Side-chain replacements in a nanobody modeled against a DUF2158 protein

The target is a DUF2158 domain-containing protein from Pseudomonadaceae, possibly one domain of a longer chain. Its site is formed mainly by loops and strands, and mixes aromatic, aliphatic and charged side chains. The binder is a nanobody of 117 residues.

Target sequence: MHRFVEEKMAKVAPVPCDFILGDTVTVTNGYAVEIQGKKILGFVREIDPEFRPEAFIYLDWDCYWFPVSADKLKLEGRDLTI

Starting binder: QVQLAESGGGLVQPGGSLRLSCSASGGIDDDYGAGWYRQAPGKQRELVASIMNLPGIRTNYADSVKGRFTISRDNVEKRVYLEMNNLKPEDTAVYYCNAAVDFFPYWGQGTQVTVSS

A model of the two together, with the target as the first chain:
């Protein structure tokens, strides 16, 4: 995970986005289950307009290498001291 | 529901090759991510390779396998492969297929790969 973050993730979203690096979010999956306490690890470096252009946010989950869409997220908390 | 099944594991001599296959069943389309993880005895499970399901597909490899392993997929057959060449004793592990669909991780049961003289 740590090397993937350093090599593959951007610190700033490639499009306008309500979320920032280090935000804690709740994810709603396709079964309407809410999964709390997920941190934003980073963003994709570039949007592919032909494939999943809405899915540009990396989270701290088992498949951390697979980005998710902002519309599945709700902000839980933000650390303003950074 | 997505179900994953691995095949292609076995015993092989150092320097040998194996091809692992992961088949997906259920309502999976082309919009998914897939990965291969491995776990050796006494070690943590580690990501070996991943593939994003996009035209112009992005792949990632662990440094220990770069140049020796290749992840690929067949969209017609809904399969993901791991071609493993120049195998070494340290590649001995249980290999797990993994898929990311709608923020839900799916796992196969694992297939044993043993590299030994």

Residues are numbered sequentially along each chain, not by an antibody scheme. All structures are computed, and every verdict on binding is a prediction drawn from a modeled interface, not a measurement. Each step makes two replacements in the binder and is compared with the current lead, initially the starting design. Replacements carry forward only where stated.

1. With S50K and F103S, the binder is predicted to bind less tightly. In the lead, S50 of CDR2 rests against target W65, while F103 of CDR3 nestles among target V27, I35, K38, L59, W61 and V68. The variant cannot be placed reliably. Serine probably leaves that largely hydrophobic pocket empty, though lysine may also contribute.

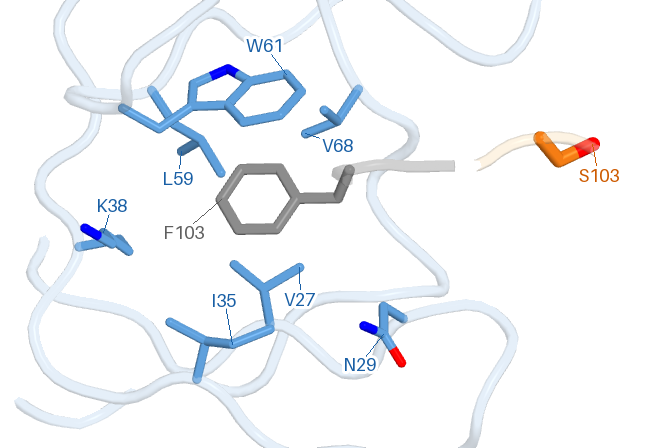
F103S, overlaid on the earlier pose near target V27, I35, L59 and W61, with the old side chain gray, the new one orange and target residues blue. The close-ups each come from a single predicted structure, whose polar contacts are dashed; a bond that most other predictions lack is treated as absent in the text.

2. Together, D31N and G33P are predicted to destabilize the complex greatly. In CDR1, D31 forms a salt bridge with target R52, and G33 grazes target W65 and F66. No dependable pose remains. Asparagine removes the charge and proline restricts the backbone, and this step cannot separate the two effects.

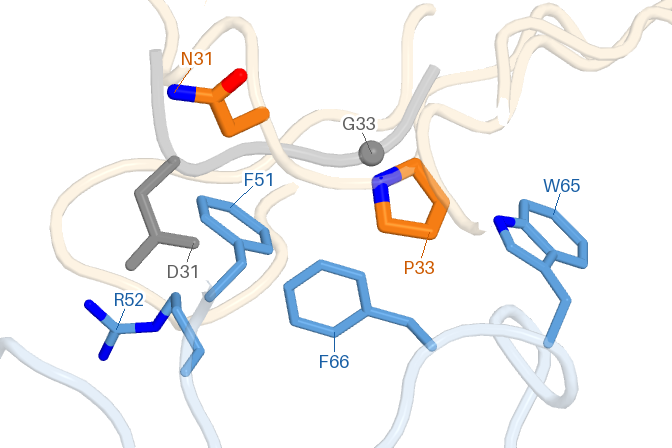
G33P and D31N with target F51, R52, W65 and F66.

3. The A34S and L54A variant is, by prediction, about as good a binder as the current lead. Serine in CDR1 brushes target W65 just as alanine does. In CDR2, A54 sits more closely against target F51 than leucine does, and binder R58 gains contact with target D48. These adjustments may offset the smaller side chain.

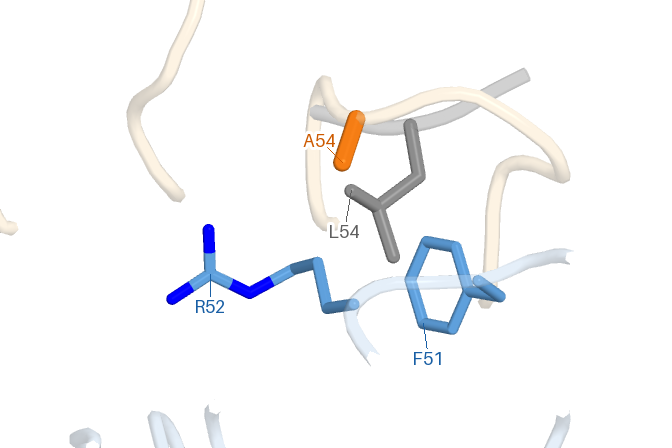
L54A near target F51 and R52, with the old binder overlaid on the new pose.

4. The binder with A34I and G35T underperforms the current lead in the model. Both original CDR1 residues lie at the edge of target W65, and the variant's placement is uncertain. Two side chains branched close to the backbone may crowd this region or disturb the nanobody's fold.

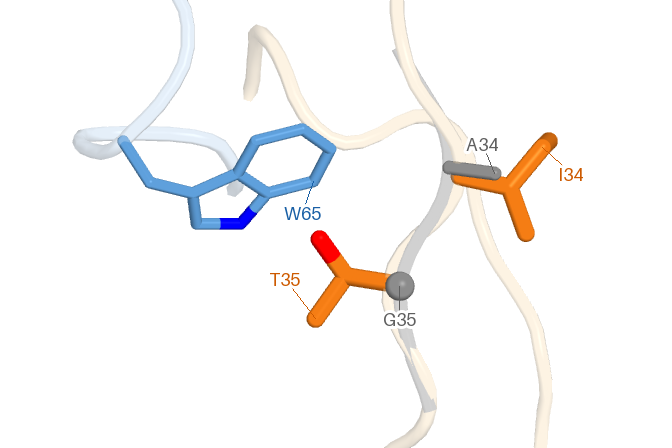
G35T and A34I, overlaid on the earlier pose beside target W65.

5. Swapped into the current lead, S50I and V101L boost predicted binding, and both carry forward. I50 keeps the contact with target W65 and also reaches target F4. In CDR3, V101 has no steady partner, whereas L101 meets target F66. Added hydrocarbon against aromatic rings plausibly outweighs the losses, which include the salt bridge between binder D31 and target R52.

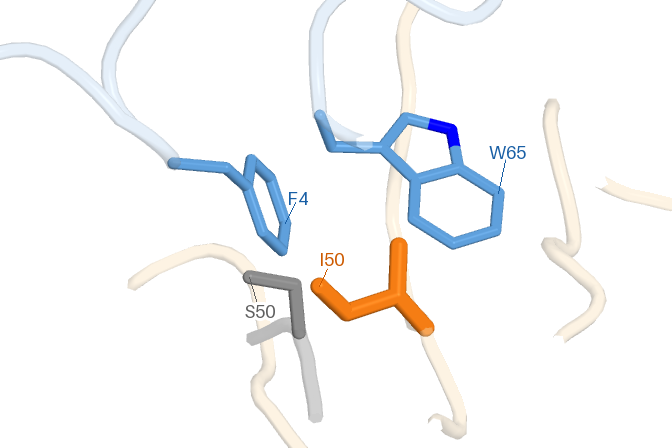
S50I with target F4 and W65.

6. Relative to the current lead, A100D and P105V make a far poorer predicted binder. In CDR3, A100 lies against target W65 and F66, and P105 against target I35. The model finds no convincing arrangement for the variant. Burying a carboxylate against aromatic rings is probably costly, and losing proline may loosen the loop.

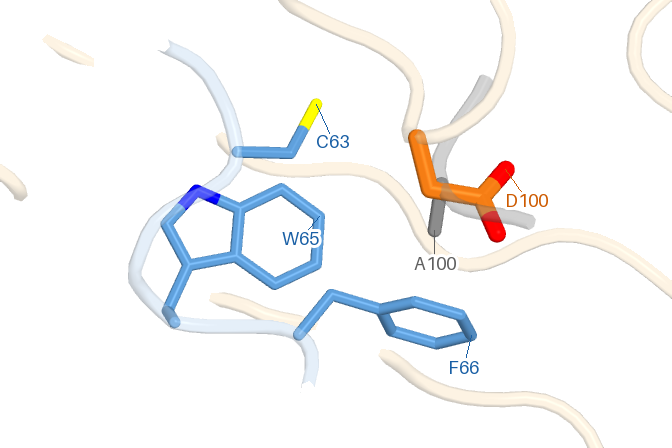
A100D with target C63, W65 and F66.

7. With I51T and F104Y, the binder is expected to bind more tightly and becomes the current lead. In CDR2, threonine gives up isoleucine's glancing contact with target W65. In CDR3, tyrosine keeps an aromatic ring against target Y31. Binder L47 and W107 lose contact with target Y64 and D62, respectively, so the contacts do not explain the gain.

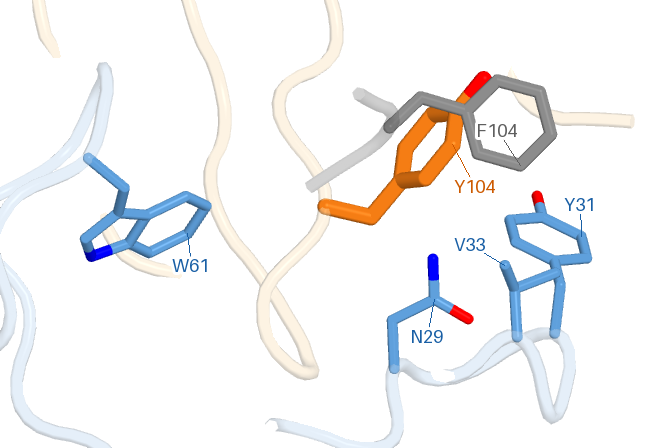
F104Y with target N29, Y31, V33 and W61.

8. Combining A34V and A100G sharply destabilizes the modeled complex, leaving no trustworthy pose. A34 only skims target W65, but A100 fits against target C63, W65 and F66. Glycine removes that methyl group and adds flexibility. Valine repeats the branching tried at position 34 in step 4, so either replacement could be responsible.

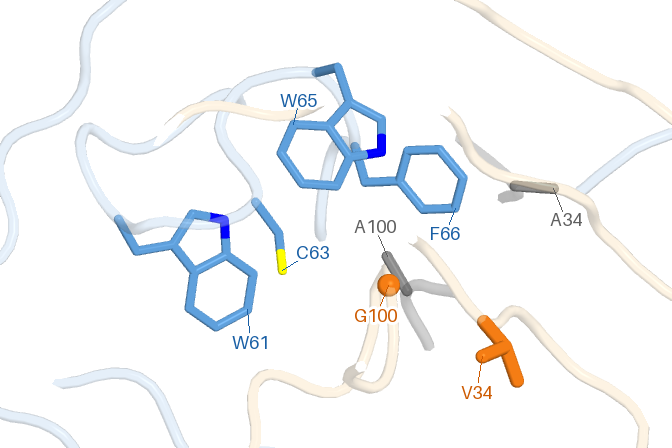
A100G and A34V with target W61, C63, W65 and F66.

9. The A34Y and L101M variant is a better predicted binder than the current lead and takes its place. Y34 still only skims target W65. L101 makes marginal contact with target F66 in the lead, whereas the longer, flexible methionine settles against both F66 and target R52. Binder L54 also gains target V44 and P67, and binder L47 regains target Y64. Methionine offers the more direct explanation, but its effect is not isolated.

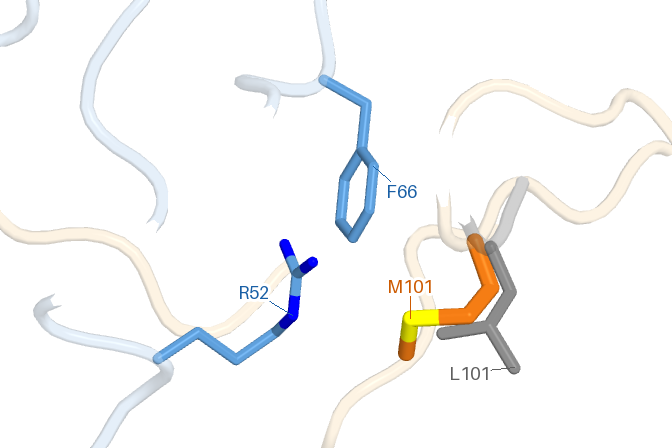
L101M with target R52 and F66.

10. The binder with G33P and F103L falls far short of the current lead in predicted binding, and its pose is unresolved. Leucine is hydrophobic but may not fill the space that F103 occupies among target V27, L59, W61 and V68. Proline again replaces the glycine bordering target W65 and F66, as in step 2, and may distort CDR1.

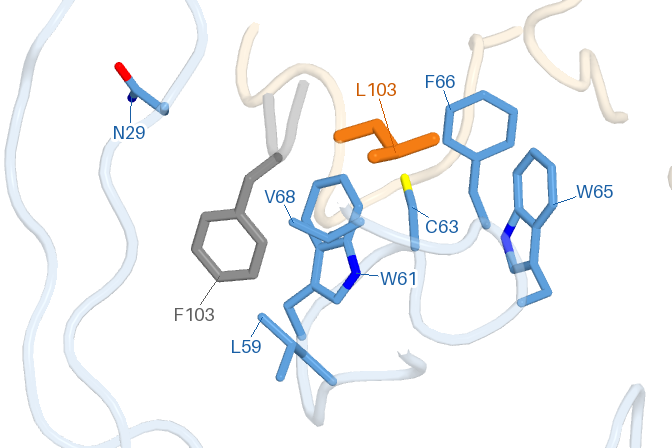
F103L, overlaid on the earlier pose near target L59, W61, F66 and V68.

11. Introduced into the current lead, Y104F and Y106S severely impair predicted binding. Both CDR3 tyrosines lie against target Y31, and Y106 also hydrogen-bonds to it. The variant has no reliable placement. Earlier leads accommodate F104, so the loss of the Y106 ring and its hydrogen bond is the likelier cause.

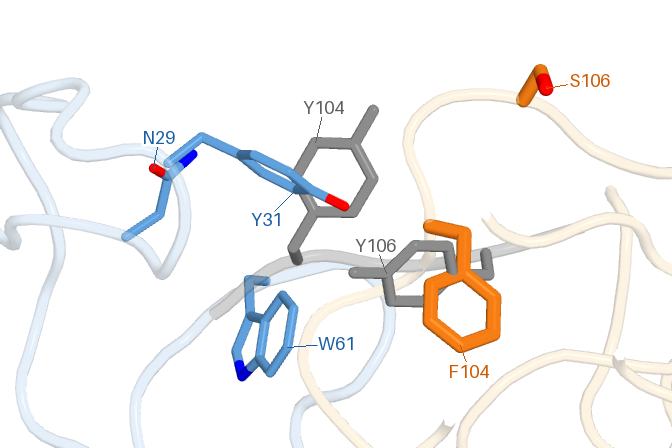
Y104F and Y106S, overlaid on the earlier pose near target N29, Y31 and W61.

12. Relative to the current lead, N53I and P55K give a roughly equivalent predicted binder. In CDR2, isoleucine keeps asparagine's contact with target F51. Proline touches target E46 and D48, while lysine stays against D48 and forms a salt bridge with E46. Binder D102 loses its bridge to target R52, and binder I57 leaves target K8, so gains and losses may cancel.

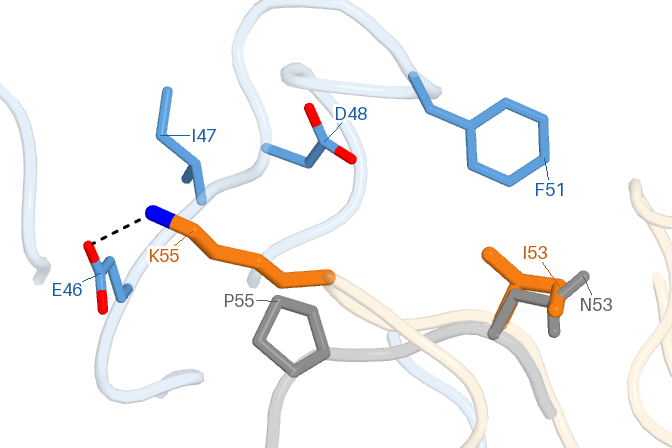
P55K and N53I with target E46, I47, D48 and F51.

13. With D102N and Y104T, the binder is predicted to bind far less tightly. N102 retains the backbone hydrogen bond to target G30 but loses the salt bridge to target R52. T104 still touches target Y31, though without a ring. CDR2 loses contact with target V44, E46 and P67, and binder D63 approaches the like-charged target E7. Step 12 loses the same bridge without a net penalty, so that loss alone seems insufficient.

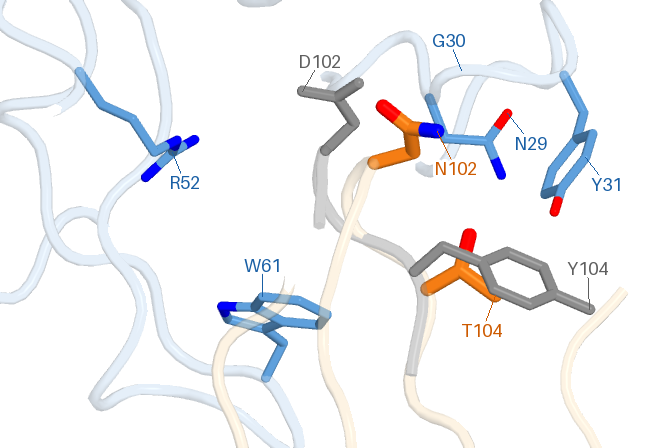
D102N and Y104T with target N29, G30, Y31, R52 and W61.

14. Pairing P55V with M101D strongly destabilizes the computed complex. V55 no longer touches target E46, though its backbone hydrogen-bonds to target D48. D101 gives up methionine's close fit against target R52 and F66, only grazing F66 and target W61. Binder L47 and N60 also lose interactions with target F4. A short, charged side chain probably suits the aromatic surface facing position 101 poorly.

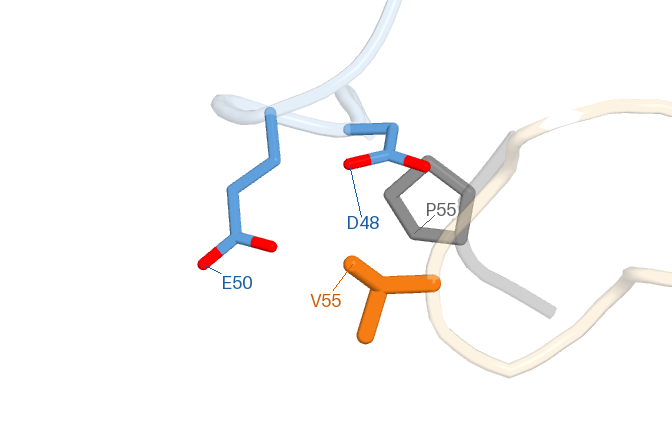
P55V near target D48 and E50, with the old binder overlaid on the new pose.

15. The D31N and N53F variant is predicted to bind about as well as the current lead. N31 still rests against target R52, and F53 against target F51. Binder D30 gains contact with F51, while binder D102 loses its salt bridge. The charge at binder position 31 seems dispensable here, which points toward G33P as the problem in step 2.

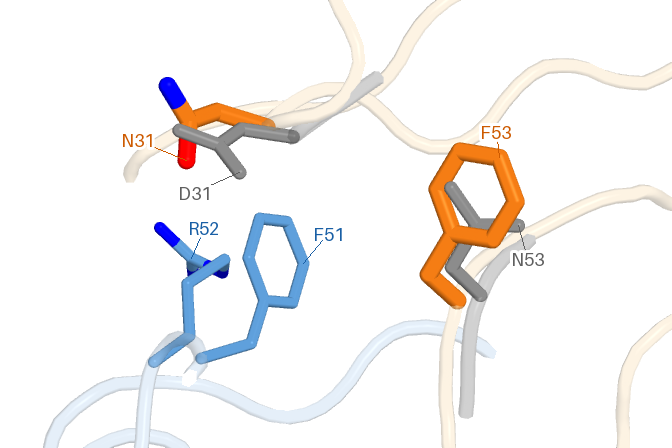
D31N and N53F with target F51 and R52.

16. The binder with A100I and Y104L greatly underperforms the current lead in the model, which cannot settle on a pose. Isoleucine may overfill the space that alanine occupies against target C63, W65 and F66. Leucine removes the aromatic ring facing target Y31. Either could account for the result.

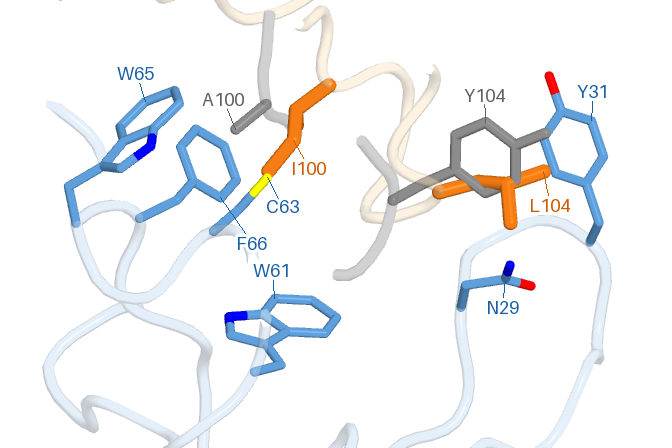
A100I and Y104L with target Y31, W61, C63, W65 and F66.

17. Placed in the current lead, F103Q and Y104F drastically weaken predicted binding. Glutamine loses the pocket contacts of F103 and only brushes target N29, G30, Y31 and W61. F104 meets target I35 instead of Y31, and CDR1 and CDR2 contacts also slip. The pattern suggests that CDR3 shifts when a polar side chain replaces its hydrophobic anchor.

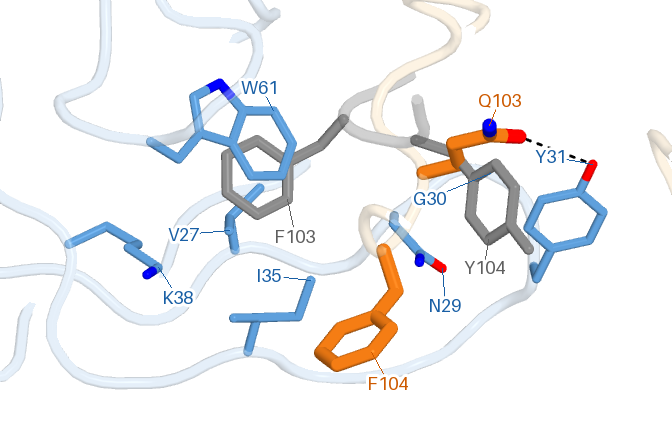
F103Q and Y104F with target V27, Y31, I35, K38 and W61.

18. Relative to the current lead, N53F and N98W make a much poorer predicted binder, with no credible pose. N53 touches target F51, and N98, at the base of CDR3, lies just within reach of target C63 and W65. Because step 15 tolerates N53F, the bulky tryptophan is the likelier cause, perhaps through crowding.

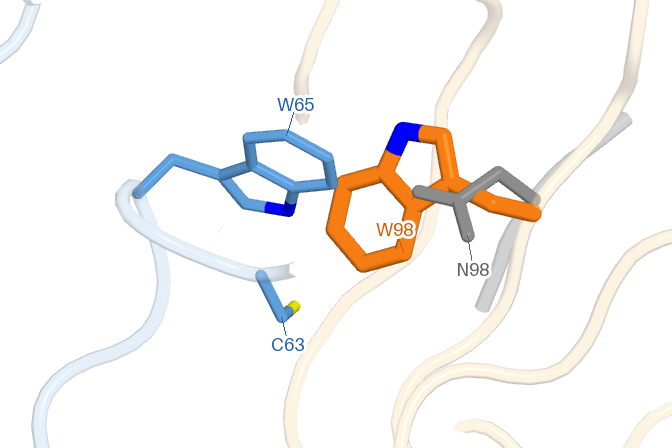
N98W with target C63 and W65.

The best design is that of step 9, carrying A34Y, S50I, I51T, V101M and F104Y. It is predicted to bind far better than the starting design, and its interface is modeled with confidence.

Final binder: QVQLAESGGGLVQPGGSLRLSCSASGGIDDDYGYGWYRQAPGKQRELVAITMNLPGIRTNYADSVKGRFTISRDNVEKRVYLEMNNLKPEDTAVYYCNAAMDFYPYWGQGTQVTVSS

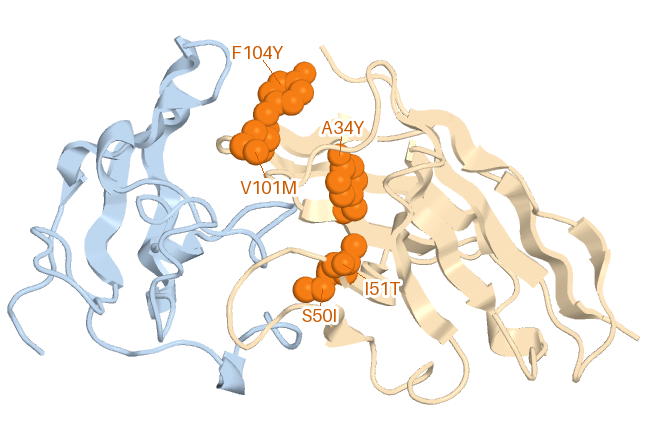
The final complex, with the target pale blue, the binder pale orange and side chains that differ from the start shown as orange spheres.

The predictions favor a binder that covers this target's aromatic surface with closely fitted, mostly nonpolar side chains, although paired replacements leave individual contributions uncertain. CDR3 carries much of the interface. It favors phenylalanine at 103 in the pocket lined by target V27, I35, L59, W61 and V68, alanine at 100 against target W65 and F66, and methionine at 101 against target R52 and F66. Binder tyrosines 104 and 106 meet target Y31. Outside CDR3, binder I50 and L47 cover target F4 and W65, and binder Y37 hydrogen-bonds to target W65 and the backbone of target D62.

Binder positions 31, 53 and 55 appear more permissive, and individual salt bridges seem expendable. The predictions argue against proline at binder position 33, branched valine or isoleucine at 34, tryptophan at 98, any of the tested departures from alanine at 100, aspartate at 101, and loss of the aromatic rings at 103, 104 or 106.